# Mutating an antibody against the PpiC domain of SurA

The starting design is an antibody Fv that meets its target mainly through CDR-H2 and CDR-H3 of the heavy chain (HC), with help from CDR-L1 of the light chain (LC). The target is the PpiC domain of the chaperone SurA from Pseudoalteromonas atlantica. Every structure and binding effect described here is computed, not measured.

Target sequence: VAELKSRHILIKPSVILSDEKAEKMLTEFRKELLAGEADFAELAKEHSADPGSALRGGDLGWADPNVYVPAFRDTLQSLEVGEISQPVRSTHGWHLMQLMD

Starting design: VH: QVQLQQSGPRLVRPSQTLSLTCAISGDSVNNGLWDWSWIRQSPSRGLEWLGRTYYFRGWTNDYAVSVKSRITVNPDTSRNQFTLQLNSVTPEDTALYYCARSKVNMFIEYGPPYDYWGQGTLVTVSS VL: QSALTQPASVSGSPGQSITISCTGTSSDDDEYEVVNWYQQHPDKAPKVLLYETRKRSSGVSSRFSGSKSGNTASLTISGLQAEDQADYHCSSSADEVTAVFGGGTKLTVL

Predicted complex (target, then binder):
């Protein structure tokens, strides 16, 4: 089955970070990334709550999208190569994702 | 190459605490890419995940519902090891206990495999 | 949480192919569930054979293959050899953090 290369930034709501604020953070990151004013890998290293990818700039590598939870998989499969998603909610929090190949 | 070396007593009396240690070489217990789990095996239950610890901007523990009230998994960075403490044991806790590691679930994936396992410790709970 | 059902035992002769099934509970997420397979020789710890349902771990022979159809995953061993005699376990993570293992299958090579 075809594999996709992707990366993401996860922001997890908590008692001190509301769900709405988490979504807004990713909306602002996306705006900065599209304007060329930020680097995705640097934002992931600084802000992502995903321990498996944060220190690698959010990199998830090549994977069969069916290993991902539905919200992430479905969004990833809808992206064009190079496209950065809108913020997407999963049971784990808010994701900003980019299809790399 | 990563190796996991287990130690601990093999006989525990009912109502006491089972304590096991898993020493890590070739990696660090606070390496944030990995979680460090305890898994046990018995003829009646097969393989059963008990709990894990991992470090990512702080320590996190997760425990199986079946043992959550009795279990503690503790990392020890100075000795590069992690321990299992299971309180109030009964004969049903008699099992072969393993430590094992897996990639930390990236909160977007289903179950990565346990790629390195300790040698196993058969613990008997008996009077 | 879901349970994984495996046959208690299977047997085959050298050179034959055998298949071990691993059937999960039906859930809304069953087509997204991946399965890992472990081989365990007597008195040894389990060793990962396959991960992500069909990917072979490093050093694992191409005689071992995996597939999934619906809520049933399958491990197939072709060209059966004496050293394949072992216990085989499937596992998956159907909930947020809990690993679930099948009951295990004892393979006897006749």
């Amino acid at each position: 089955v075809a594999e996709l290369k992707s990366r993401h930034i996860l922001i997890k709501p908590s008692v001190i970070l509301s769900d709405e604020k988490a979504e807004k953070m990713l909306t602002e990151f996306r705006k900065e990334l599209l304007a060329g004013e930020a680097d995705f890998a640097e934002l992931a290293k600084e802000h992502s709550a995903d321990p498996g990818s944060a220190l690698r700039g959010g990199d998830l590598g090549w994977a069969d999208p069916n290993v991902y939870v539905p919200a992430f998989r479905d969004t990833l499969q809808s992206l064009e190569v190079g496209e950065i998603s809108q913020p997407v909610r999963s049971t784990h929090g808010w994701h900003l994702m980019q299809l790399m190949d | 190459q990563v190796q996991l070396q287990q130690s601990g007593p093999r006989l525990v009396r009912p109502s006491q605490t089972l304590s096991l240690t898993c020493a890590i070489s070739g990696d660090s217990v606070n390496n944030g890419l990995w979680d460090w789990s305890w898994i046990r095996q018995s003829p009646s239950r097969g393989l059963e995940w008990l709990g894990r610890t991992y470090y990512f901007r702080g320590w996190t523990n997760d425990y199986a519902v079946s043992v959550k009230s009795r279990i503690t998994v503790n990392p020890d960075t100075s000795r590069n090891q992690f321990t299992l403490q299971l309180n109030s044991v009964t004969p049903e806790d008699t099992a072969l206990y393993y430590c094992a590691r897996s990639k930390v679930n990236m909160f977007i994936e289903y179950g990565p495999p346990y790629d390195y396992w300790g040698q196993g410790t058969l613990v008997t709970v008996s009077s | 949480q879901s349970a994984l059902t495996q046959p208690a035992s299977v047997s085959g002769s050298p050179g034959q192919s055998i298949t071990i099934s691993c059937t999960g509970t039906s859930s809304d997420d069953d087509e997204y569930e991946v399965v890992n397979w472990y081989q365990q020789h007597p008195d040894k710890a389990p060793k990962v054979l396959l991960y992500e349902t069909r990917k072979r771990s490093s050093g694992v022979s191409s005689r071992f293959s995996g597939s999934k159809s619906g809520n049933t995953a399958s491990l197939t061993i072709s060209g059966l050899q004496a050293e394949d005699q072992a216990d085989y376990h499937c596992s998956s993570s159907a909930d947020e953090v809990t690993a679930v293992f099948g009951g295990g299958t004892k393979l006897t090579v006749l």

Numbering runs sequentially along each chain. In CDR-H2, HC F56 lies against target A49, P51 and A54, and HC R57 hydrogen-bonds to the backbone of target K45 and S48. In CDR-H3, HC V104 meets target P51, HC F107 meets target H92, and HC I108 covers target L60 and Y68. LC Y32 and V34 rest on target P70 and V67, respectively. This design is the first baseline, and any mutant that improves on the baseline replaces it.

## HC R57K/F107K, LC Y32W

Q: HC R57 holds the target backbone, HC F107 touches target H92, and LC Y32 touches target P70. What do two lysines and a tryptophan do?

A: Predicted affinity decreases sharply, and no reliable pose emerges. Lysine may replace neither arginine's spread of hydrogen bonds nor phenylalanine's nonpolar face.

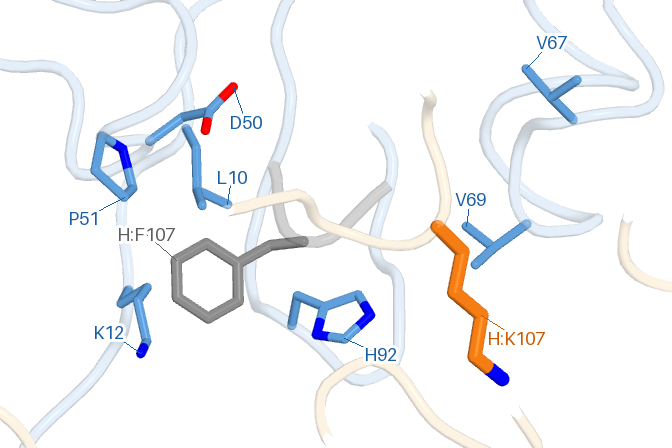
HC F107K, laid onto the earlier design's pose, with the old side chain gray, the new one orange, and target residues including D50, P51 and H92 blue. Throughout, dashed lines are the polar contacts of just the one model drawn; some don't hold up in repeat predictions, and the text doesn't count them.

## HC F56L/F107M, LC Y32F

Q: HC F56 covers the target's P51 patch, HC F107 meets target H92, and LC Y32 meets target P70. How do nonpolar substitutes fare?

A: Predicted affinity is about unchanged, so the baseline stays. HC L56 keeps its patch and adds target L55, HC M107 moves to target H95, and LC F32 loses steady contact. Gains and losses may cancel.

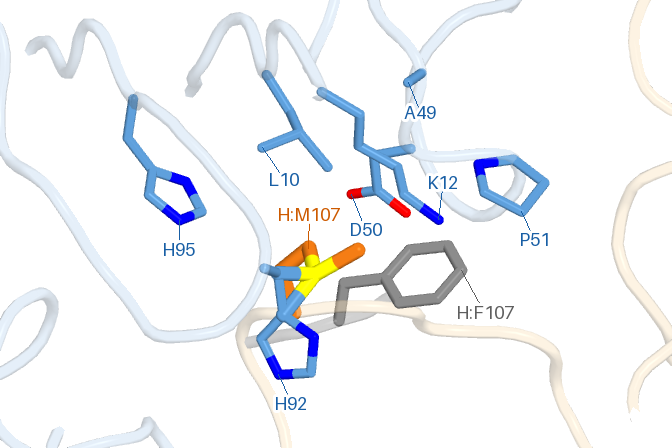
HC F107M near target H92 and H95.

## HC F56Y/Y110R

Q: HC F56 sits on target A49, P51 and A54, while HC Y110 in CDR-H3 has no steady partner. What follows from adding a hydroxyl to one site and a charge to the other?

A: Predicted affinity decreases. The pose is uncertain, though a hydroxyl may suit that nonpolar patch poorly.

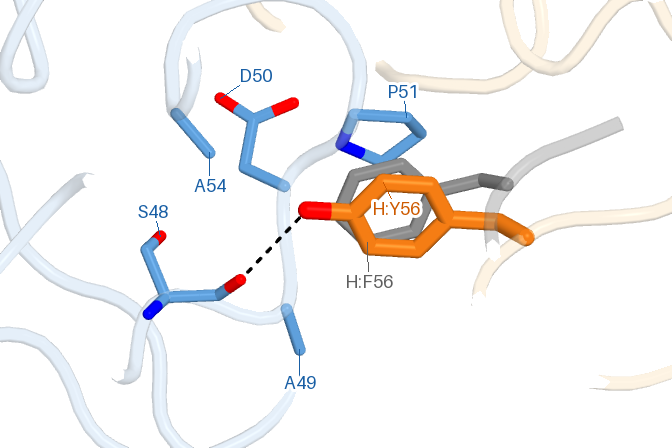
HC F56Y beside target A49, P51 and A54.

## HC G32E/F56Y, LC D29N/Y32F

Q: HC G32 in CDR-H1 grazes target P51, which HC F56 covers. LC D29 has no steady contact, and LC Y32 meets target P70. How does HC F56Y do in this company?

A: The mutant's predicted affinity decreases, with no dependable pose. Both mutants carrying HC F56Y lose, which casts suspicion on the hydroxyl without isolating it.

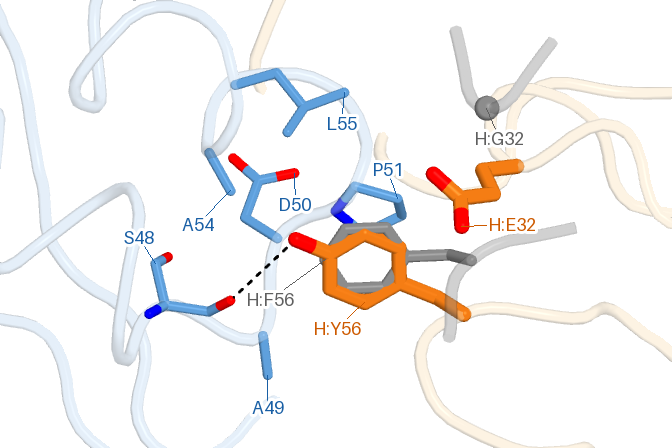
HC G32E/F56Y around target P51, A54 and L55.

## HC N105L/Y110M

Q: In CDR-H3, HC N105 only brushes target D50, and HC Y110 makes no lasting contact. What if both become nonpolar?

A: A large decrease in predicted affinity follows, and the complex cannot be placed reliably. Leucine may be unwelcome beside the charged target D50, or the loop may change shape.

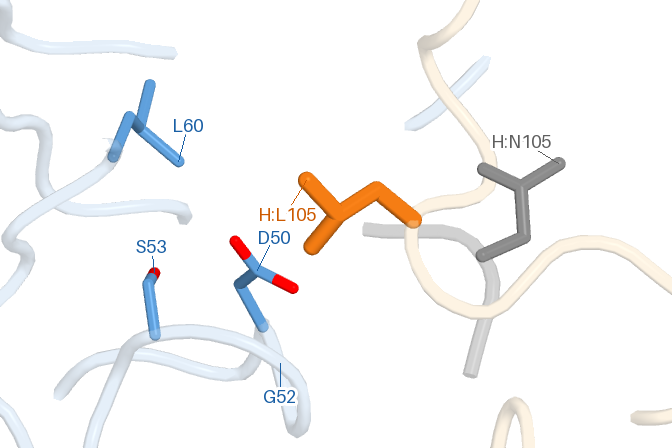
HC N105L near target D50, G52 and S53.

## HC T60V/I108S, LC R54S

Q: HC T60 in CDR-H2 has no steady partner, HC I108 covers target L60 and Y68, and LC R54 in CDR-L2 skims target V1 and D64. What do a valine and two serines bring?

A: Predicted affinity increases, and all three mutations enter the baseline. HC S108 keeps only target Y68, while HC V60 and LC S54 make no steady contact. HC F107 now occupies a pocket of target H8, L60, Y68, F72, H92 and H95, so a smaller neighbor may have made room.

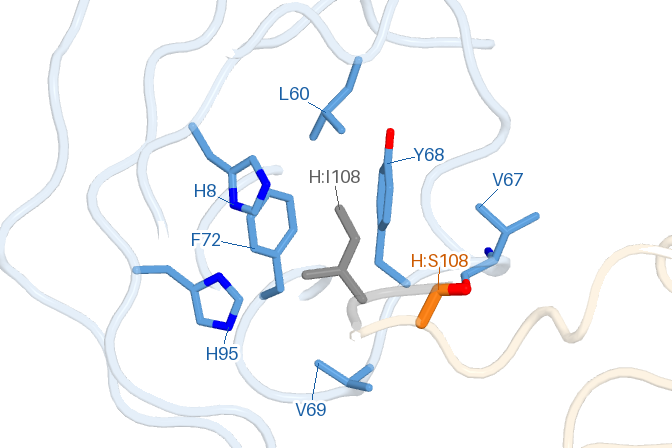
HC I108S beside target L60 and Y68.

## HC G32T/R57N/F107S, LC E33D

Q: HC G32 grazes target P51, HC R57 bonds to the target backbone, HC F107 fills the pocket, and LC E33 in CDR-L1 lacks a steady partner. What happens when all four change?

A: Predicted affinity decreases steeply, leaving no trustworthy pose. Serine probably cannot fill the pocket, and asparagine may be too short to reach the backbone.

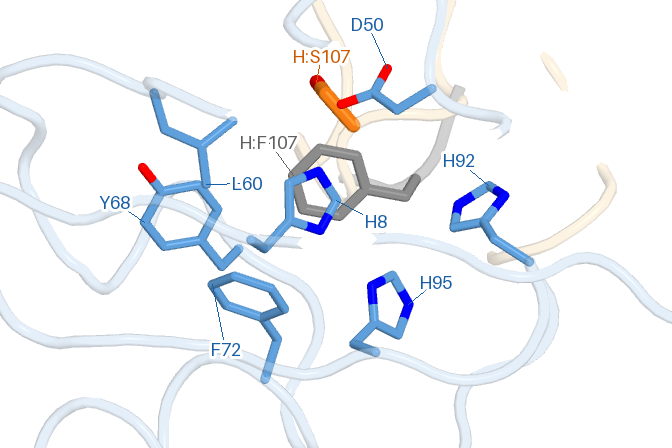
HC F107S among target H8, L60, Y68 and F72.

## HC F107L/E109N

Q: HC F107 fills the pocket, its backbone bonding to target H92. HC E109 touches target V69 and forms a backbone hydrogen bond with target V67. How do leucine and asparagine compare?

A: The pair decreases predicted affinity. Without a reliable pose, contacts cannot explain the loss or assign it to either mutation.

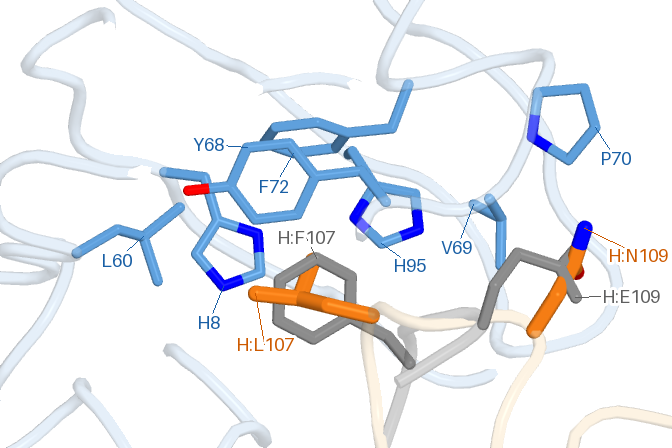
HC F107L/E109N near target Y68, V69 and F72.

## HC F107Y/Y110V

Q: HC F107 sits in the pocket, and in this baseline HC Y110 leans on target V67. What do tyrosine and valine do there?

A: Predicted affinity decreases, and the pose is unresolved. Burying a hydroxyl among the pocket's rings may be costly, though HC Y110V could also contribute.

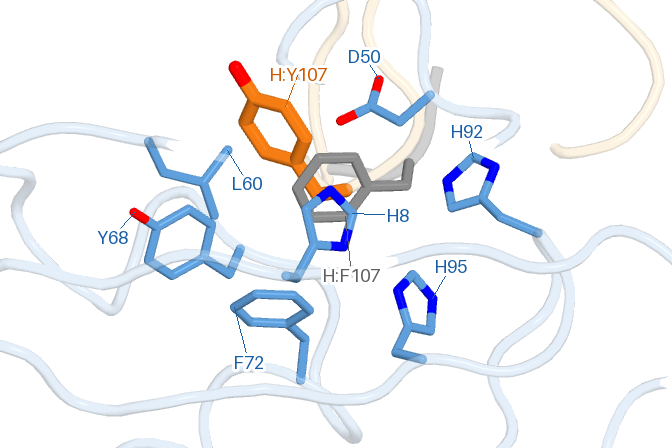
HC F107Y among target H8, Y68, F72 and H95.

## HC N105G/M106T/S108A, LC V97T

Q: HC M106 touches target P51 and bonds through its backbone to target H92, while HC S108 meets target Y68. HC N105 and LC V97, in CDR-L3, have no steady partners. What comes of changing all four?

A: Predicted affinity increases, making this the baseline. HC A108 keeps target Y68, HC G105 brushes target G52, and HC T106 skims target D50 and H92. LC T97 has no steady contact, and a salt bridge from LC K55 to target E3 disappears. These contacts do not explain the gain; smaller residues may let CDR-H3 settle more easily.

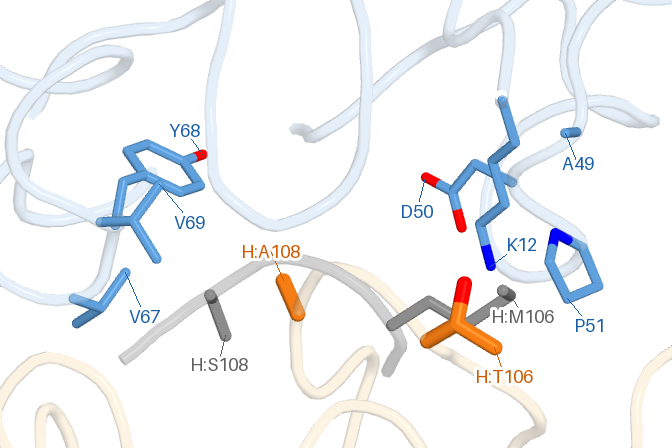
HC M106T/S108A near target D50, P51 and Y68.

## HC Y54I, LC K55V

Q: HC Y54 in CDR-H2 just reaches target P51, and LC K55 in CDR-L2 now lacks a partner. How do branched nonpolar residues fare?

A: Predicted affinity decreases greatly, with no reliable pose. So little contact cannot account for this; HC Y54 may help support its loop.

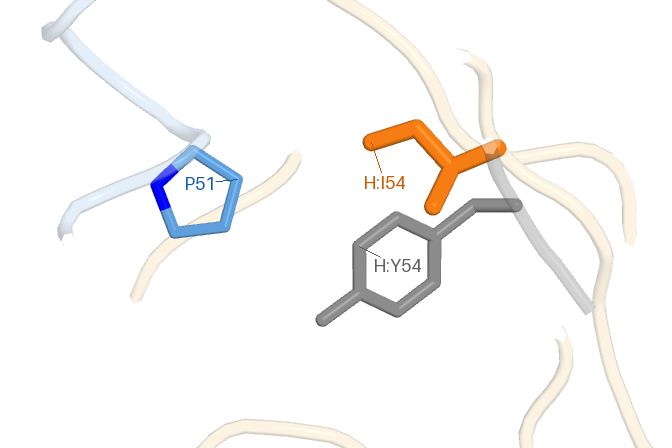
HC Y54I beside target P51.

## HC F56W/T106M/F107S

Q: HC F56 covers target A49, D50, P51 and A54. HC F107 rests on target D50 and H92, which HC T106 only skims. What if HC 56 and 106 grow while HC 107 shrinks?

A: The result is a large decrease in predicted affinity. The pose shifts: HC M106 takes the pocket, HC S107 touches target L60, HC W56 reaches target S48, and HC Y110 bonds to the backbone of target G52. These new contacts apparently do not make up for the original arrangement.

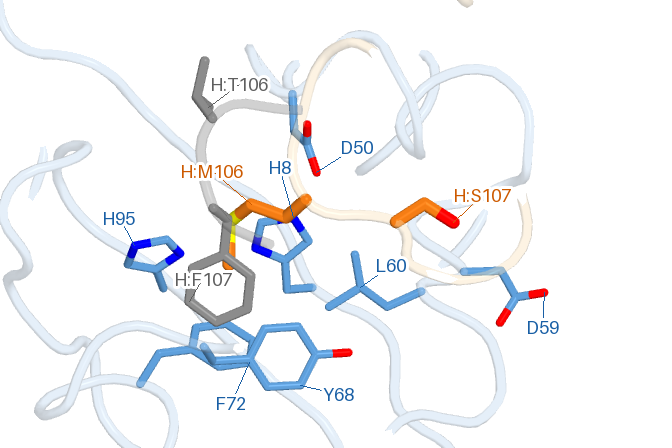
HC T106M/F107S near target H8, L60 and Y68, with the old binder laid onto the new pose.

## HC Y54W, LC D30G

Q: HC Y54 lightly touches target P51, as LC D30 in CDR-L1 does target P70. What do a larger ring and a glycine change?

A: Predicted affinity decreases sharply. HC W54 sits more fully on target P51, and LC G30 has no steady contact. The contacts explain little; extra bulk or flexibility may disturb the loops.

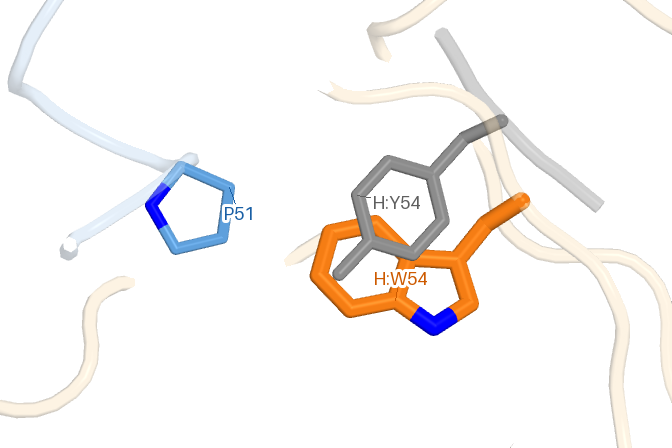
HC Y54W beside target P51.

## HC F107L/Y110P

Q: HC F107 lies against target D50 and H92, and HC Y110 has no steady partner. How do leucine and proline do in this baseline?

A: Together they increase predicted affinity and are carried forward. HC L107 enters the pocket against target H8, L60, Y68 and F72. HC T106 gains target L10 and a backbone bond to target D50, while LC E96 leaves target H92. HC P110 makes no steady contact but may shape the loop. Since HC F107L lost earlier, its value probably depends on its neighbors.

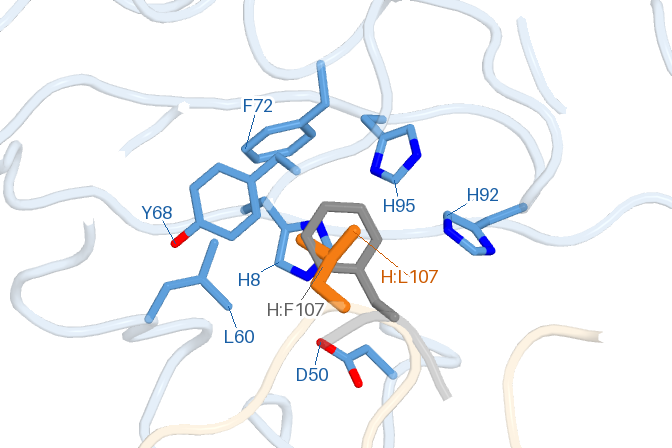
HC F107L among target H8, L60, Y68 and F72.

## HC T106M, LC E33D/K55Y

Q: HC T106 meets target L10, D50 and H92. LC E33 skims the target around V67, and LC K55 grazes target E3. What happens when methionine returns alongside two LC mutations?

A: Predicted affinity decreases substantially. In a shifted pose, LC Y55 bonds to target D64, but HC M106 only brushes the target and LC D33 has no steady contact. HC L107 loses target L60, and HC A108 loses target V67. The longer methionine may unseat CDR-H3.

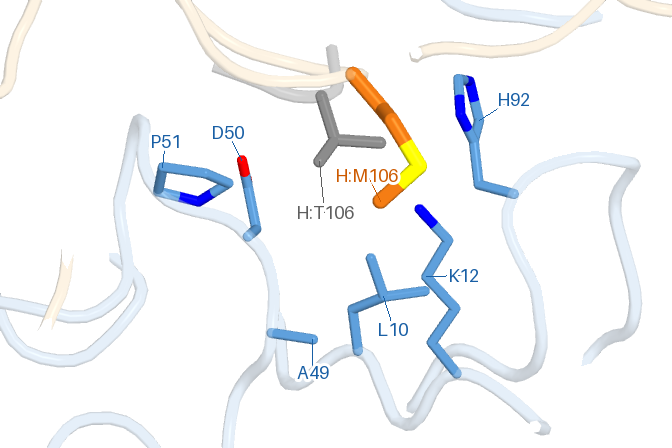
HC T106M near target L10, D50 and H92.

## HC V104I/T106D, LC E33Y

Q: HC V104 rests on target P51, HC T106 sits against target D50, and LC E33 makes only glancing contacts. What do two larger residues and an acid bring?

A: There is a steep decrease in predicted affinity. HC I104 keeps target P51, and LC Y33 finds no steady partner. HC D106 forms a salt bridge with target K12 but lies close to target D50, so repulsion may outweigh the attraction.

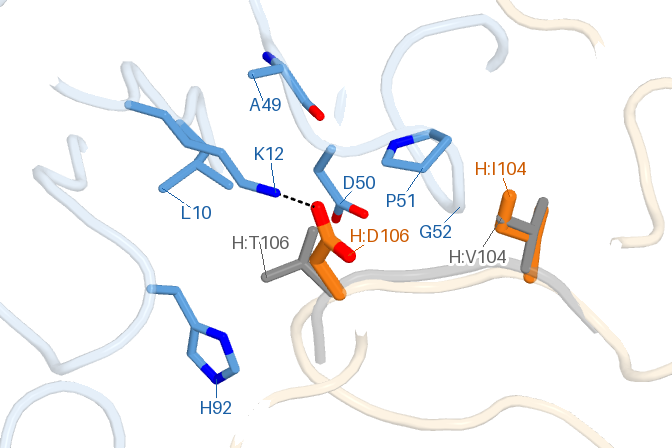
HC V104I/T106D near target K12, D50 and P51.

## HC Y114F, LC D30G/E96D

Q: HC Y114 in CDR-H3 has no steady contact, LC D30 now rests on target P70, and LC E96 in CDR-L3 forms a salt bridge with target K12. What does trimming each do?

A: Predicted affinity decreases. LC D96 keeps the bridge and bonds to target H92, LC D29 gains target T91, and HC F114 remains without a partner. LC G30 loses target P70, a plausible cause since both mutants carrying it lose.

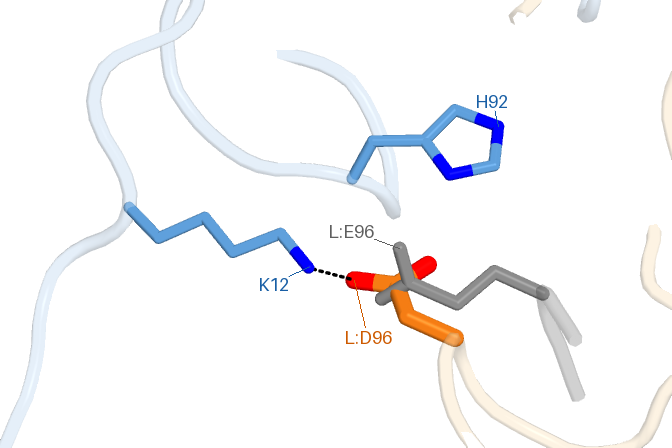
LC E96D beside target K12 and H92.

## HC G111N, LC V34F

Q: HC G111 in CDR-H3 lacks a steady partner, and LC V34 touches target V67. What if both grow?

A: Predicted affinity increases, and both mutations are kept. LC F34 stays on target V67, while HC N111 makes no steady contact. HC F56 trades target A49 for L55, HC R57 gains target H47, and HC V104 gains target G52. HC T106 loses target L10 and its bond to target D50. The larger ring may cover target V67 better, but neither mutation is isolated.

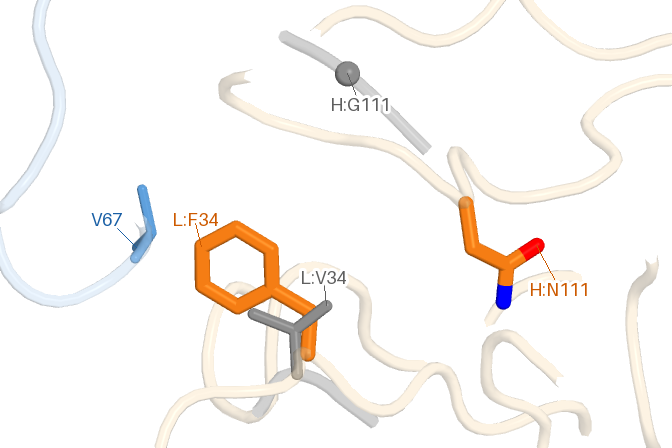
HC G111N and LC V34F with target V67, the old binder laid onto the new pose.

## HC T60V/N105G/M106T/F107L/I108A/Y110P/G111N, LC V34F/R54S/V97T

These mutations make up the best design, whose predicted affinity is far above the start's and whose interface is modelled with confidence.

Final design: VH: QVQLQQSGPRLVRPSQTLSLTCAISGDSVNNGLWDWSWIRQSPSRGLEWLGRTYYFRGWVNDYAVSVKSRITVNPDTSRNQFTLQLNSVTPEDTALYYCARSKVGTLAEPNPPYDYWGQGTLVTVSS VL: QSALTQPASVSGSPGQSITISCTGTSSDDDEYEFVNWYQQHPDKAPKVLLYETSKRSSGVSSRFSGSKSGNTASLTISGLQAEDQADYHCSSSADETTAVFGGGTKLTVL

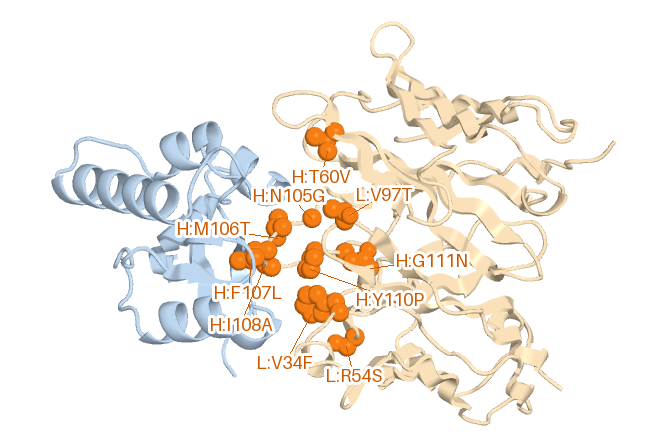
The final complex, with the target pale blue, the binder pale orange, and side chains that differ from the start as orange spheres.

## What this target wants from a binder

Mutations always come in groups here, so preferences at single positions are inferences.

The predictions favor a nonpolar side chain at HC 107, finally leucine, in the pocket of target H8, L60, Y68, F72, H92 and H95. They favor small neighbors around it: HC G105 bonding to the backbone of target G52, HC T106 against target G52 and S53, and HC A108 on target L60 and Y68.

Around target P51, they favor nonpolar cover from HC Y54, F56 and V104, with HC R57 donating hydrogen bonds to the backbone of target K45, E46 and S48. Aromatic LC Y32 and F34 cover target N66 and V67, and acidic LC E96 pairs with target K12 and bonds to target H92.

The predictions disfavor mutants with lysine, serine or tyrosine at HC 107, aspartate or a return to methionine at HC 106, or tyrosine or tryptophan at HC 56. Mutants replacing HC Y54, HC R57, LC D30 or LC E33 also lose. A new hydrogen bond or salt bridge does not by itself ensure higher predicted affinity, especially when the pose shifts or like charges meet.